Q: The target is the heme-degrading monooxygenase HmoA from Actinomycetes: MALEIALIDVVAGQEEAFEAAYREARRQLTAAGALSIRMTRGIETPTRFVLLVEWDSVETHEAFRAGEGFPIWRGLIGPHFANAPHVEHFNDVEG

The starting binder is this nanobody: QVQLQESGGGLVQAGGSLRLSCAASGNTSGINIMGWYRQAPGKEREFVAAINKVGNTFYADSVKGRFTISRDNAKNTVYLQMNSLKPEDTAVYYCASIDLDYWGQGTQVTVSS

Folding the sequences together gives this model.
């Protein structure tokens, strides 16, 4: 299992529009096999969001990015980006 | 950085055809999926077509069977062949490196009846 973290800065004043776009777009992640999805908004910096998506592997996330759902996902949320998102994957630390 | 340059837009009568081109330059090594979006006045930008680096293509329902996306990897160029054009296809068409979030300046397509 791999946890995707996406740090997304949203254009000031577009935060609510971004959230609405996310609510429409998130089904593309579910359809592509996302095991869990959380979208979070910054408390200290309300224009900053962190998306957390659990995938069964990095390859599953990469397949989403190469597949039919990704253009739809990006077309809905991408207009609100202030800059390119920072995306990384993480393993659980056990104990 | 990636720069995207669209060309091929213009005025065409309904039922006609246009071919759009999008040339990518700069650091293109990370480009995987490229595509086209369009925006009509007063409307939100909508997805049109995309192609990934292995050649798989994806289309919005509104253009399936009429539009064809293709890619020349040697030239870092994607093409959109638009056939059987309708007045509803009138929009500014934007090329995108979708996964890297780079966008062109847009090219106007106007379809008259």
């Amino acid at each position: 299992m791999a946890l995707e973290i996406a740090l997304i800065d949203v254009v000031a004043g577009q935060e609510e529009a971004f959230e609405a776009a996310y609510r429409e777009a998130r089904r593309q992640l579910t359809a592509a096999g996302a095991l869990s999805i959380r979208m979070t908004r910054g408390i200290e910096t309300p224009t900053r969001f962190v998306l957390l998506v659990e995938w069964d592997s990095v390859e599953t996330h990469e397949a989403f990015r190469a597949g039919e759902g990704f253009p739809i996902w990006r077309g809905l949320i991408g207009p609100h980006f202030a800059n390119a998102p920072h995306v990384e994957h993480f393993n659980d630390v056990e104990g | 950085q990636v720069q995207l340059q669209e060309s091929g837009g213009g005025l065409v009568q309904a039922g006609g055809s246009l071919r759009l081109s999008c040339a990518a330059s700069g650091n293109t090594s990370g480009i995987n999926i490229m595509g086209w979006y369009r925006q009509a006045p007063g409307k939100e930008r909508e997805f049109v077509a995309a192609i990934n680096k292995v050649g798989n293509t994806f289309y919005a329902d509104s253009v399936k069977g009429r539009f064809t996306i293709s890619r020349d990897n040697a030239k870092n160029t994607v093409y959109l062949q638009m056939n059987s054009l309708k007045p509803e296809d009138t929009a500014v068409y934007y090329c995108a490196s979708i996964d890297l979030d780079y966008w062109g300046q847009g090219t106007q397509v106007t379809v008259s009846s």

How does it sit on the target?

A: All structures and binding outcomes here are computed predictions, not measurements. Numbering runs sequentially along each chain, without an antibody scheme.

The nanobody covers a mostly helical patch around target Phe70 and Pro71. Binder Ile33 in CDR1 and Ile98 in CDR3 touch both, while Phe47 and Ala50 also meet the proline. Binder Phe58 lies along target Ala66, Gly67 and Glu68. Binder Tyr37 and Asn52 hydrogen-bond to the target backbone at Pro71 and Ala66, respectively.

Q: Each step edits the parent, the best design so far. What comes of changing binder aspartate 99 to threonine?

A: It underperforms badly in silico. In CDR3, Asp99 contacts target Phe70 and forms a backbone hydrogen bond with Arg65. The variant cannot be placed reliably, so the cause is unclear.

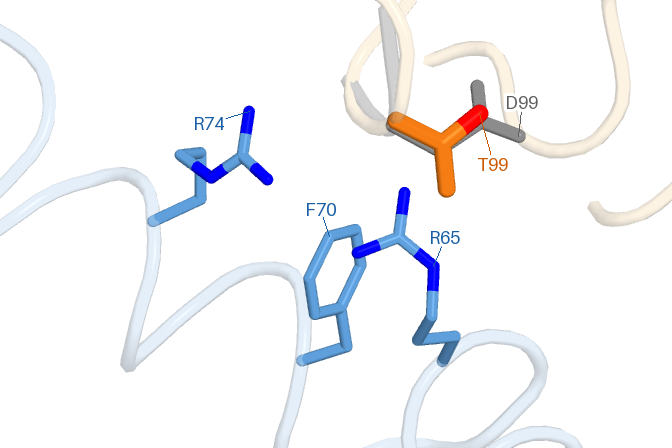
Aspartate 99 to threonine, overlaid on the parent's pose, with the old side chain gray, the new one orange and target Arg65, Phe70 and Arg74 blue. Here and below, any dashes link polar atoms that lie close in one sampled model; the text counts only contacts that most of the models share.

Q: What about isoleucine 98 to alanine, aspartate 99 to histidine and aspartate 101 to serine, all in CDR3?

A: The calculation strongly disfavors them. Ile98 rests against target Phe70, Pro71 and Arg74, whereas Asp101 only grazes Arg74 and Phe81. Alanine would offer less hydrophobic surface, but no dependable arrangement emerges, and no single edit can be blamed.

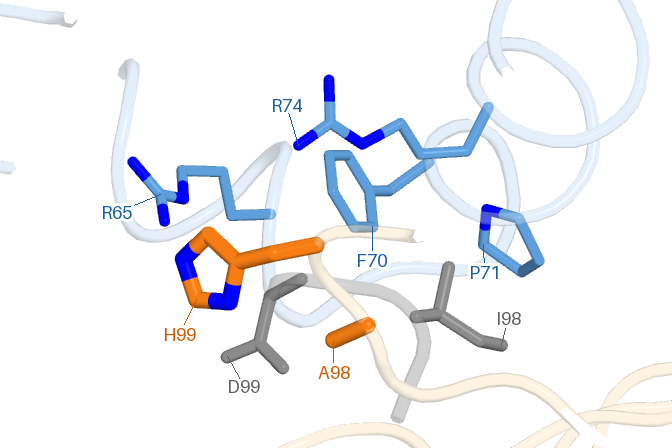
Isoleucine 98 to alanine and aspartate 99 to histidine, with target Arg65, Phe70, Pro71 and Arg74.

Q: And asparagine 32 to leucine, valine 54 to phenylalanine and isoleucine 98 to leucine?

A: This variant is predicted to bind more weakly. Asn32 in CDR1 only brushes target Ala66, and Val54 in CDR2 has no consistent partner. Leucine branches differently from Ile98 and might fit target Phe70 and Pro71 less well, but the placement is uncertain and the effects are inseparable.

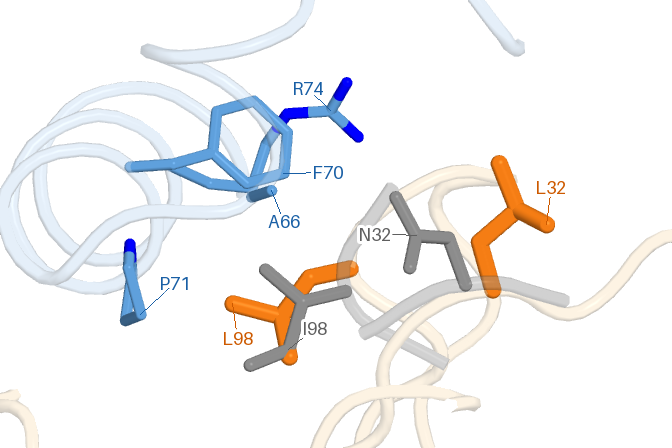
Isoleucine 98 to leucine and asparagine 32 to leucine, with target Ala66, Phe70, Pro71 and Arg74.

Q: How does asparagine 32 to arginine fare?

A: It is about level by the score, so the parent stays. Arg32 gains a salt bridge to target Glu62 but also approaches the positive Arg65. Attraction and repulsion may cancel.

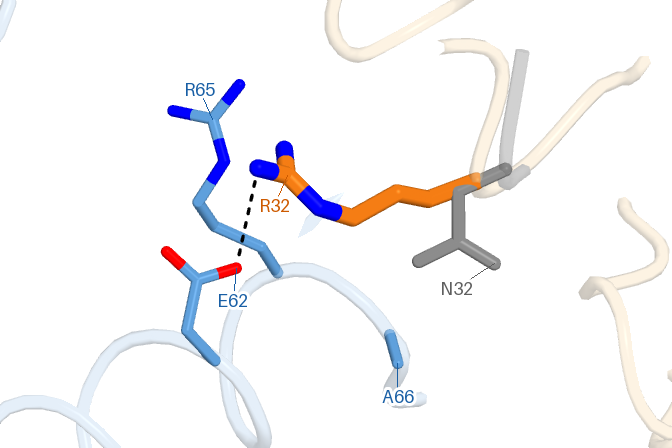
Asparagine 32 to arginine, with target Glu62, Arg65 and Ala66.

Q: What does aspartate 99 to glutamate do?

A: Predicted binding is far weaker. Glutamate keeps the charge and adds a carbon, yet the contacts with target Arg65 and Phe70 give way to an uncertain placement. Negative charge alone seems insufficient here.

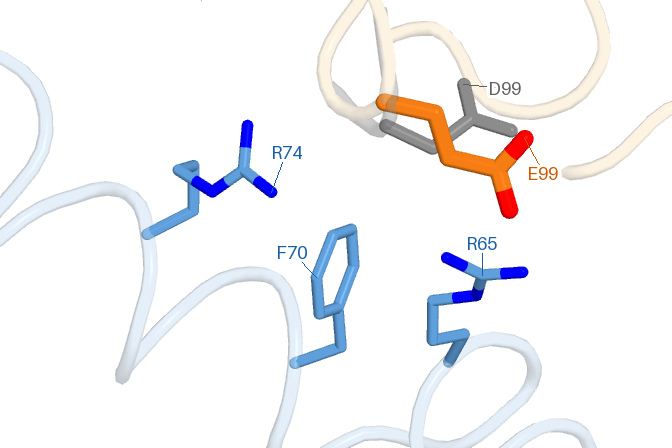
Aspartate 99 to glutamate, with target Arg65, Phe70 and Arg74.

Q: And phenylalanine 58 to histidine, in CDR2?

A: It is far inferior by the score. Phe58 covers target Ala66, Gly67 and Glu68, while the variant has no well-defined position. Glycine leaves the target backbone accessible, which may suit a broad nonpolar ring better than a smaller, polar one.

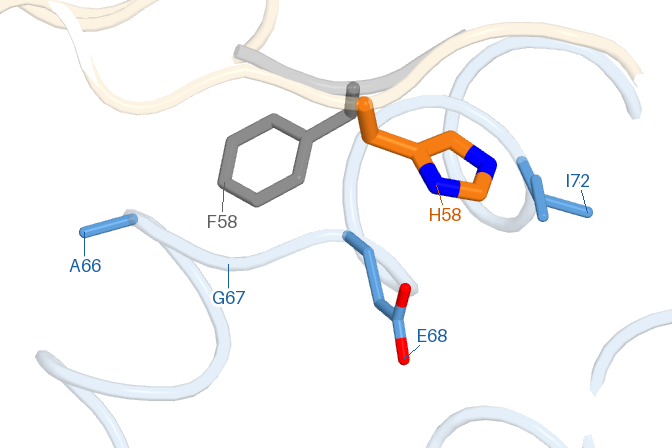
Phenylalanine 58 to histidine, overlaid on the parent's pose, with target Ala66, Gly67, Glu68 and Ile72.

Q: What follows from isoleucine 33 to methionine, isoleucine 98 to arginine and aspartate 99 to arginine?

A: Together they underperform by a wide margin in silico. All three original residues touch target Phe70, and their replacements cannot be located with confidence. Two added positive charges near target Arg65 and Arg74 could be repelled, though this step does not isolate that effect.

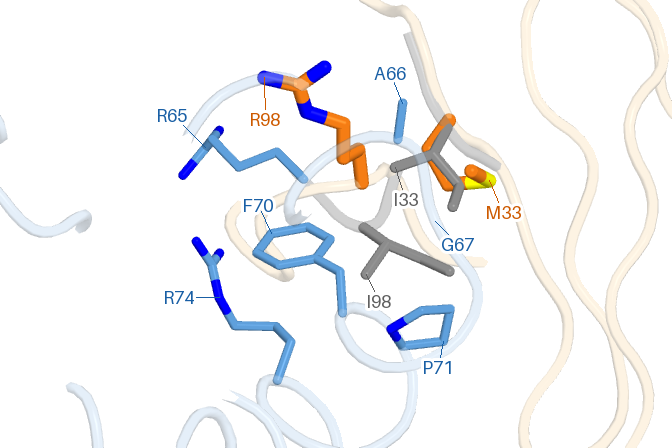
Isoleucine 98 to arginine and isoleucine 33 to methionine, overlaid on the parent's pose, with target residues including Arg65, Phe70, Pro71 and Arg74.

Q: What about isoleucine 33 to phenylalanine, aspartate 99 to threonine and aspartate 101 to methionine?

A: This design is predicted to bind more tightly and becomes the parent, with all three edits carried forward. Phe33 keeps the contacts with target Phe70 and Pro71 and adds Arg65 and Ala66. Thr99 makes a backbone hydrogen bond with target Arg74 in place of Arg65. Where Asp101 hardly reached the target, Met101 lies against Arg74, Gly78 and Phe81.

Broader nonpolar contact plausibly helps, but the credit belongs to the set. Thr99 alone is strongly disfavored, so an edit's effect can depend on what accompanies it.

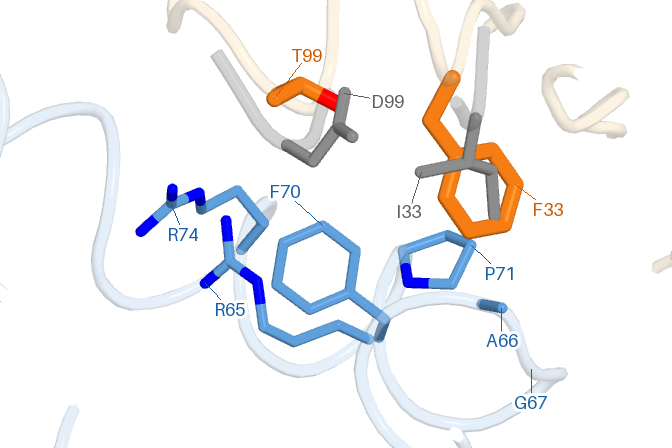
Isoleucine 33 to phenylalanine and aspartate 99 to threonine, with target residues including Arg65, Ala66, Phe70, Pro71 and Arg74.

Q: From this parent, what does phenylalanine 33 to serine do?

A: The calculation heavily disfavors it. The ring spans target Arg65, Ala66, Phe70 and Pro71, and with serine no trustworthy complex appears. A small polar side chain probably cannot cover that surface.

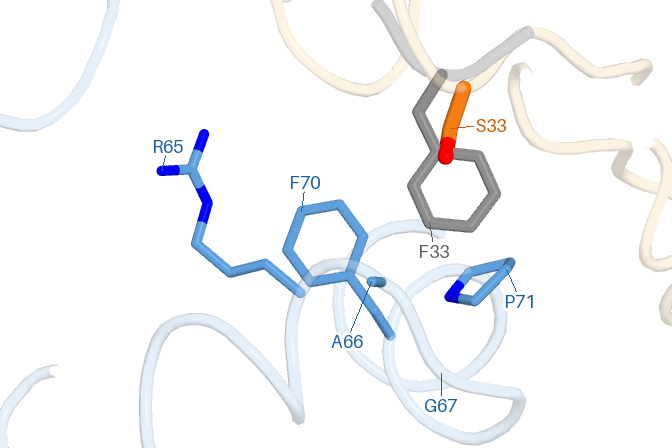
Phenylalanine 33 to serine, with target Arg65, Ala66, Gly67, Phe70 and Pro71.

Q: And methionine 101 to aspartate?

A: The reversal is predicted to bind much more weakly, which isolates Met101 as important in this parent. Its contacts with target Arg74, Gly78 and Phe81 have no reliable counterpart in the variant. Despite the arginine, this patch seems to prefer a flexible nonpolar chain to a short acidic one.

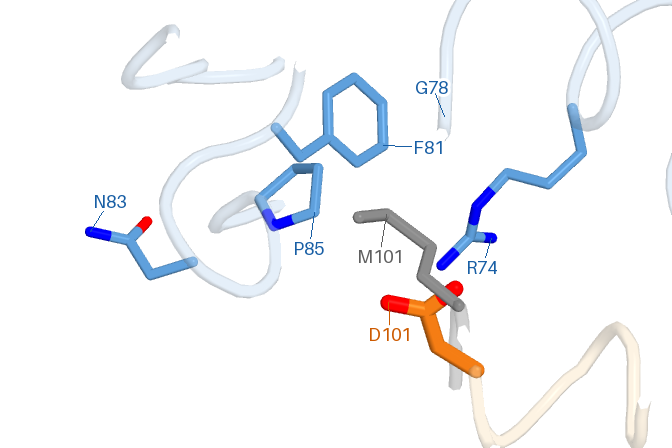
Methionine 101 to aspartate, with target Arg74, Gly78, Phe81, Asn83 and Pro85.

Q: How about asparagine 52 to tryptophan, in CDR2?

A: It is inferior by the score. Trp52 touches target Ala66 but loses the hydrogen bond Asn52 makes to that residue's backbone. Extra bulk apparently does not repay the loss.

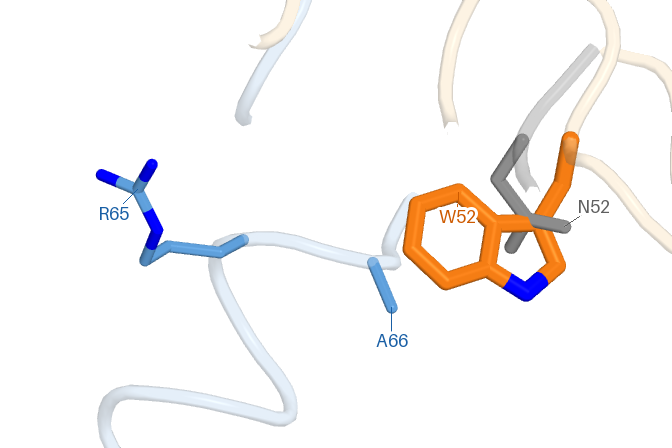
Asparagine 52 to tryptophan, with target Arg65 and Ala66.

Q: What comes of asparagine 52 to histidine, isoleucine 98 to aspartate and methionine 101 to isoleucine?

A: They underperform severely in silico. His52 meets target Ala66 without the hydrogen bond. Asp98 retains target Phe70 and its backbone bond to Arg74, but loses the packing against Pro71 and Arg74. Ile101 touches target Asn83 and Ala84 instead of methionine's patch, and binder Thr99 loses its bond to Arg74. Any of these losses could contribute.

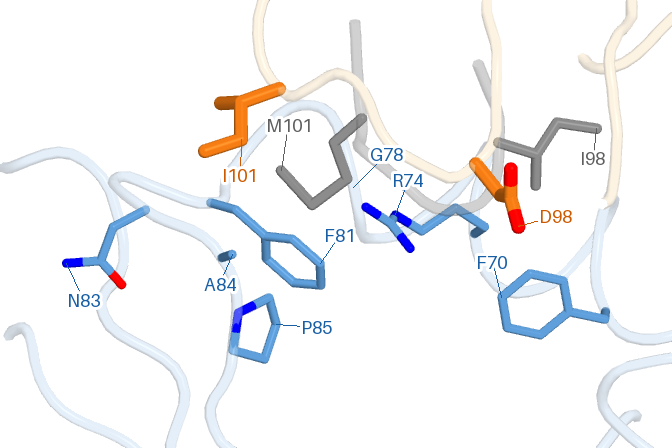
Methionine 101 to isoleucine and isoleucine 98 to aspartate, with target residues including Phe70, Arg74, Phe81, Asn83 and Ala84.

Q: And phenylalanine 58 to aspartate, isoleucine 98 to leucine and methionine 101 to isoleucine?

A: Predicted binding falls sharply. Aspartate replaces a ring beside target Gly67 and Glu68, where it might meet repulsion, while the other edits reshape side chains that flank target Arg74. The modelled complex is too uncertain to show which matters.

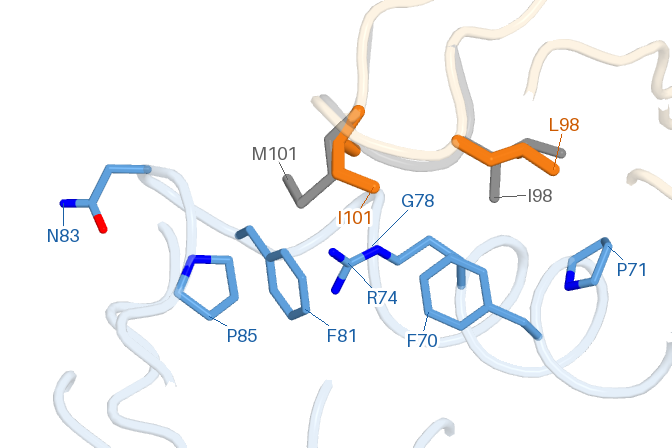
Methionine 101 to isoleucine and isoleucine 98 to leucine, overlaid on the parent's pose, with target residues including Phe70, Pro71, Arg74 and Phe81.

Q: What does threonine 99 to isoleucine do?

A: It is disfavored by the calculation. Isoleucine lacks threonine's hydroxyl, but the backbone hydrogen bond to target Arg74 persists, so the contacts do not explain the decline.

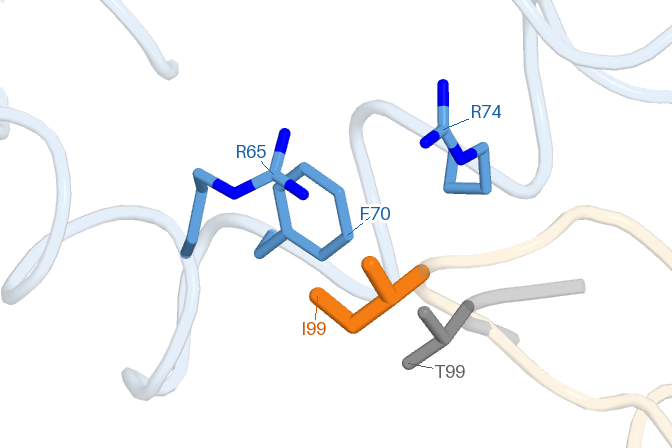
Threonine 99 to isoleucine, with target Arg65, Phe70 and Arg74.

Q: How does phenylalanine 58 to valine fare?

A: It underperforms the parent in silico. Val58 keeps target Glu68 and trades Gly67 for Ile72, while binder Phe33 loses contact with target Arg65 and Phe70. The ring at 58 may therefore help seat other parts of the interface.

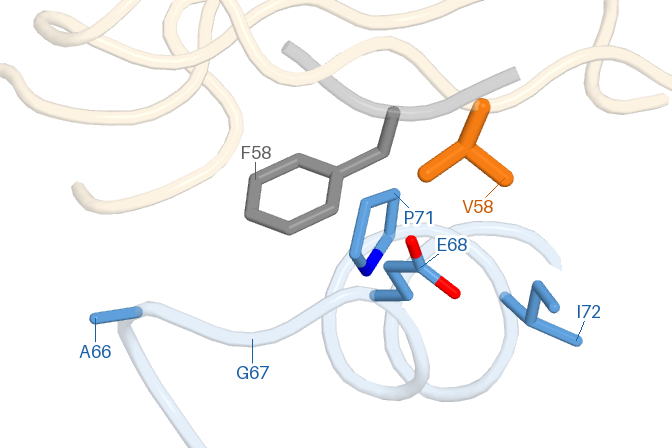
Phenylalanine 58 to valine, with target Ala66, Gly67, Glu68, Pro71 and Ile72.

Q: And asparagine 32 to glutamate?

A: It is superior by the score and is carried forward. Neither residue makes a consistent contact with the target in this setting, so the contacts leave the gain unexplained.

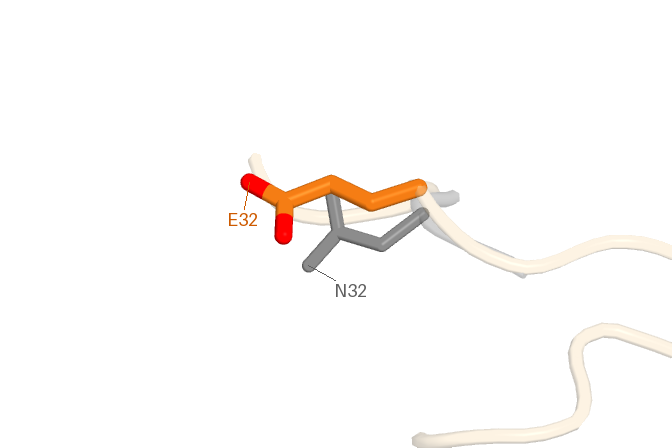
Asparagine 32 to glutamate, with no target residue near enough to draw.

Q: Which design is best overall?

A: The one carrying asparagine 32 to glutamate, isoleucine 33 to phenylalanine, aspartate 99 to threonine and aspartate 101 to methionine. It far outperforms the start in silico, with moderate confidence in its predicted interface.

Its sequence is: QVQLQESGGGLVQAGGSLRLSCAASGNTSGIEFMGWYRQAPGKEREFVAAINKVGNTFYADSVKGRFTISRDNAKNTVYLQMNSLKPEDTAVYYCASITLMYWGQGTQVTVSS

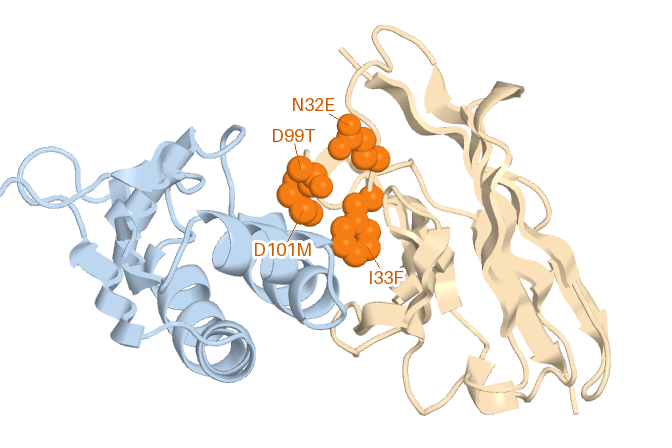
The final complex, with the target pale blue, the binder pale orange and side chains that differ from the start as orange spheres.

Q: What does this target want from a binder?

A: The predictions favor nonpolar cover over target Phe70 and Pro71, supplied by the binder's aromatic Phe33 and branched Ile98, although Ile98 is only ever edited alongside other residues. They also favor flexible Met101 against target Arg74, Gly78 and Phe81, and the Phe58 ring over target Gly67 and Glu68.

Among polar contacts, they favor compact binder Asn52 bonding to the backbone of target Ala66, and a CDR3 backbone that bonds to target Arg74 from positions 98 and 99. Thr99 is favored only together with its companion edits, and Glu32 helps for no visible reason. Binder Tyr37, Phe47 and Ala50 surround target Pro71, but alternatives there are untested.

The calculations argue against small or polar replacements for the binder's rings at 33 and 58, bulk at 52 and a return to aspartate at 101. Combinations that put a charge at 98 are also strongly disfavored.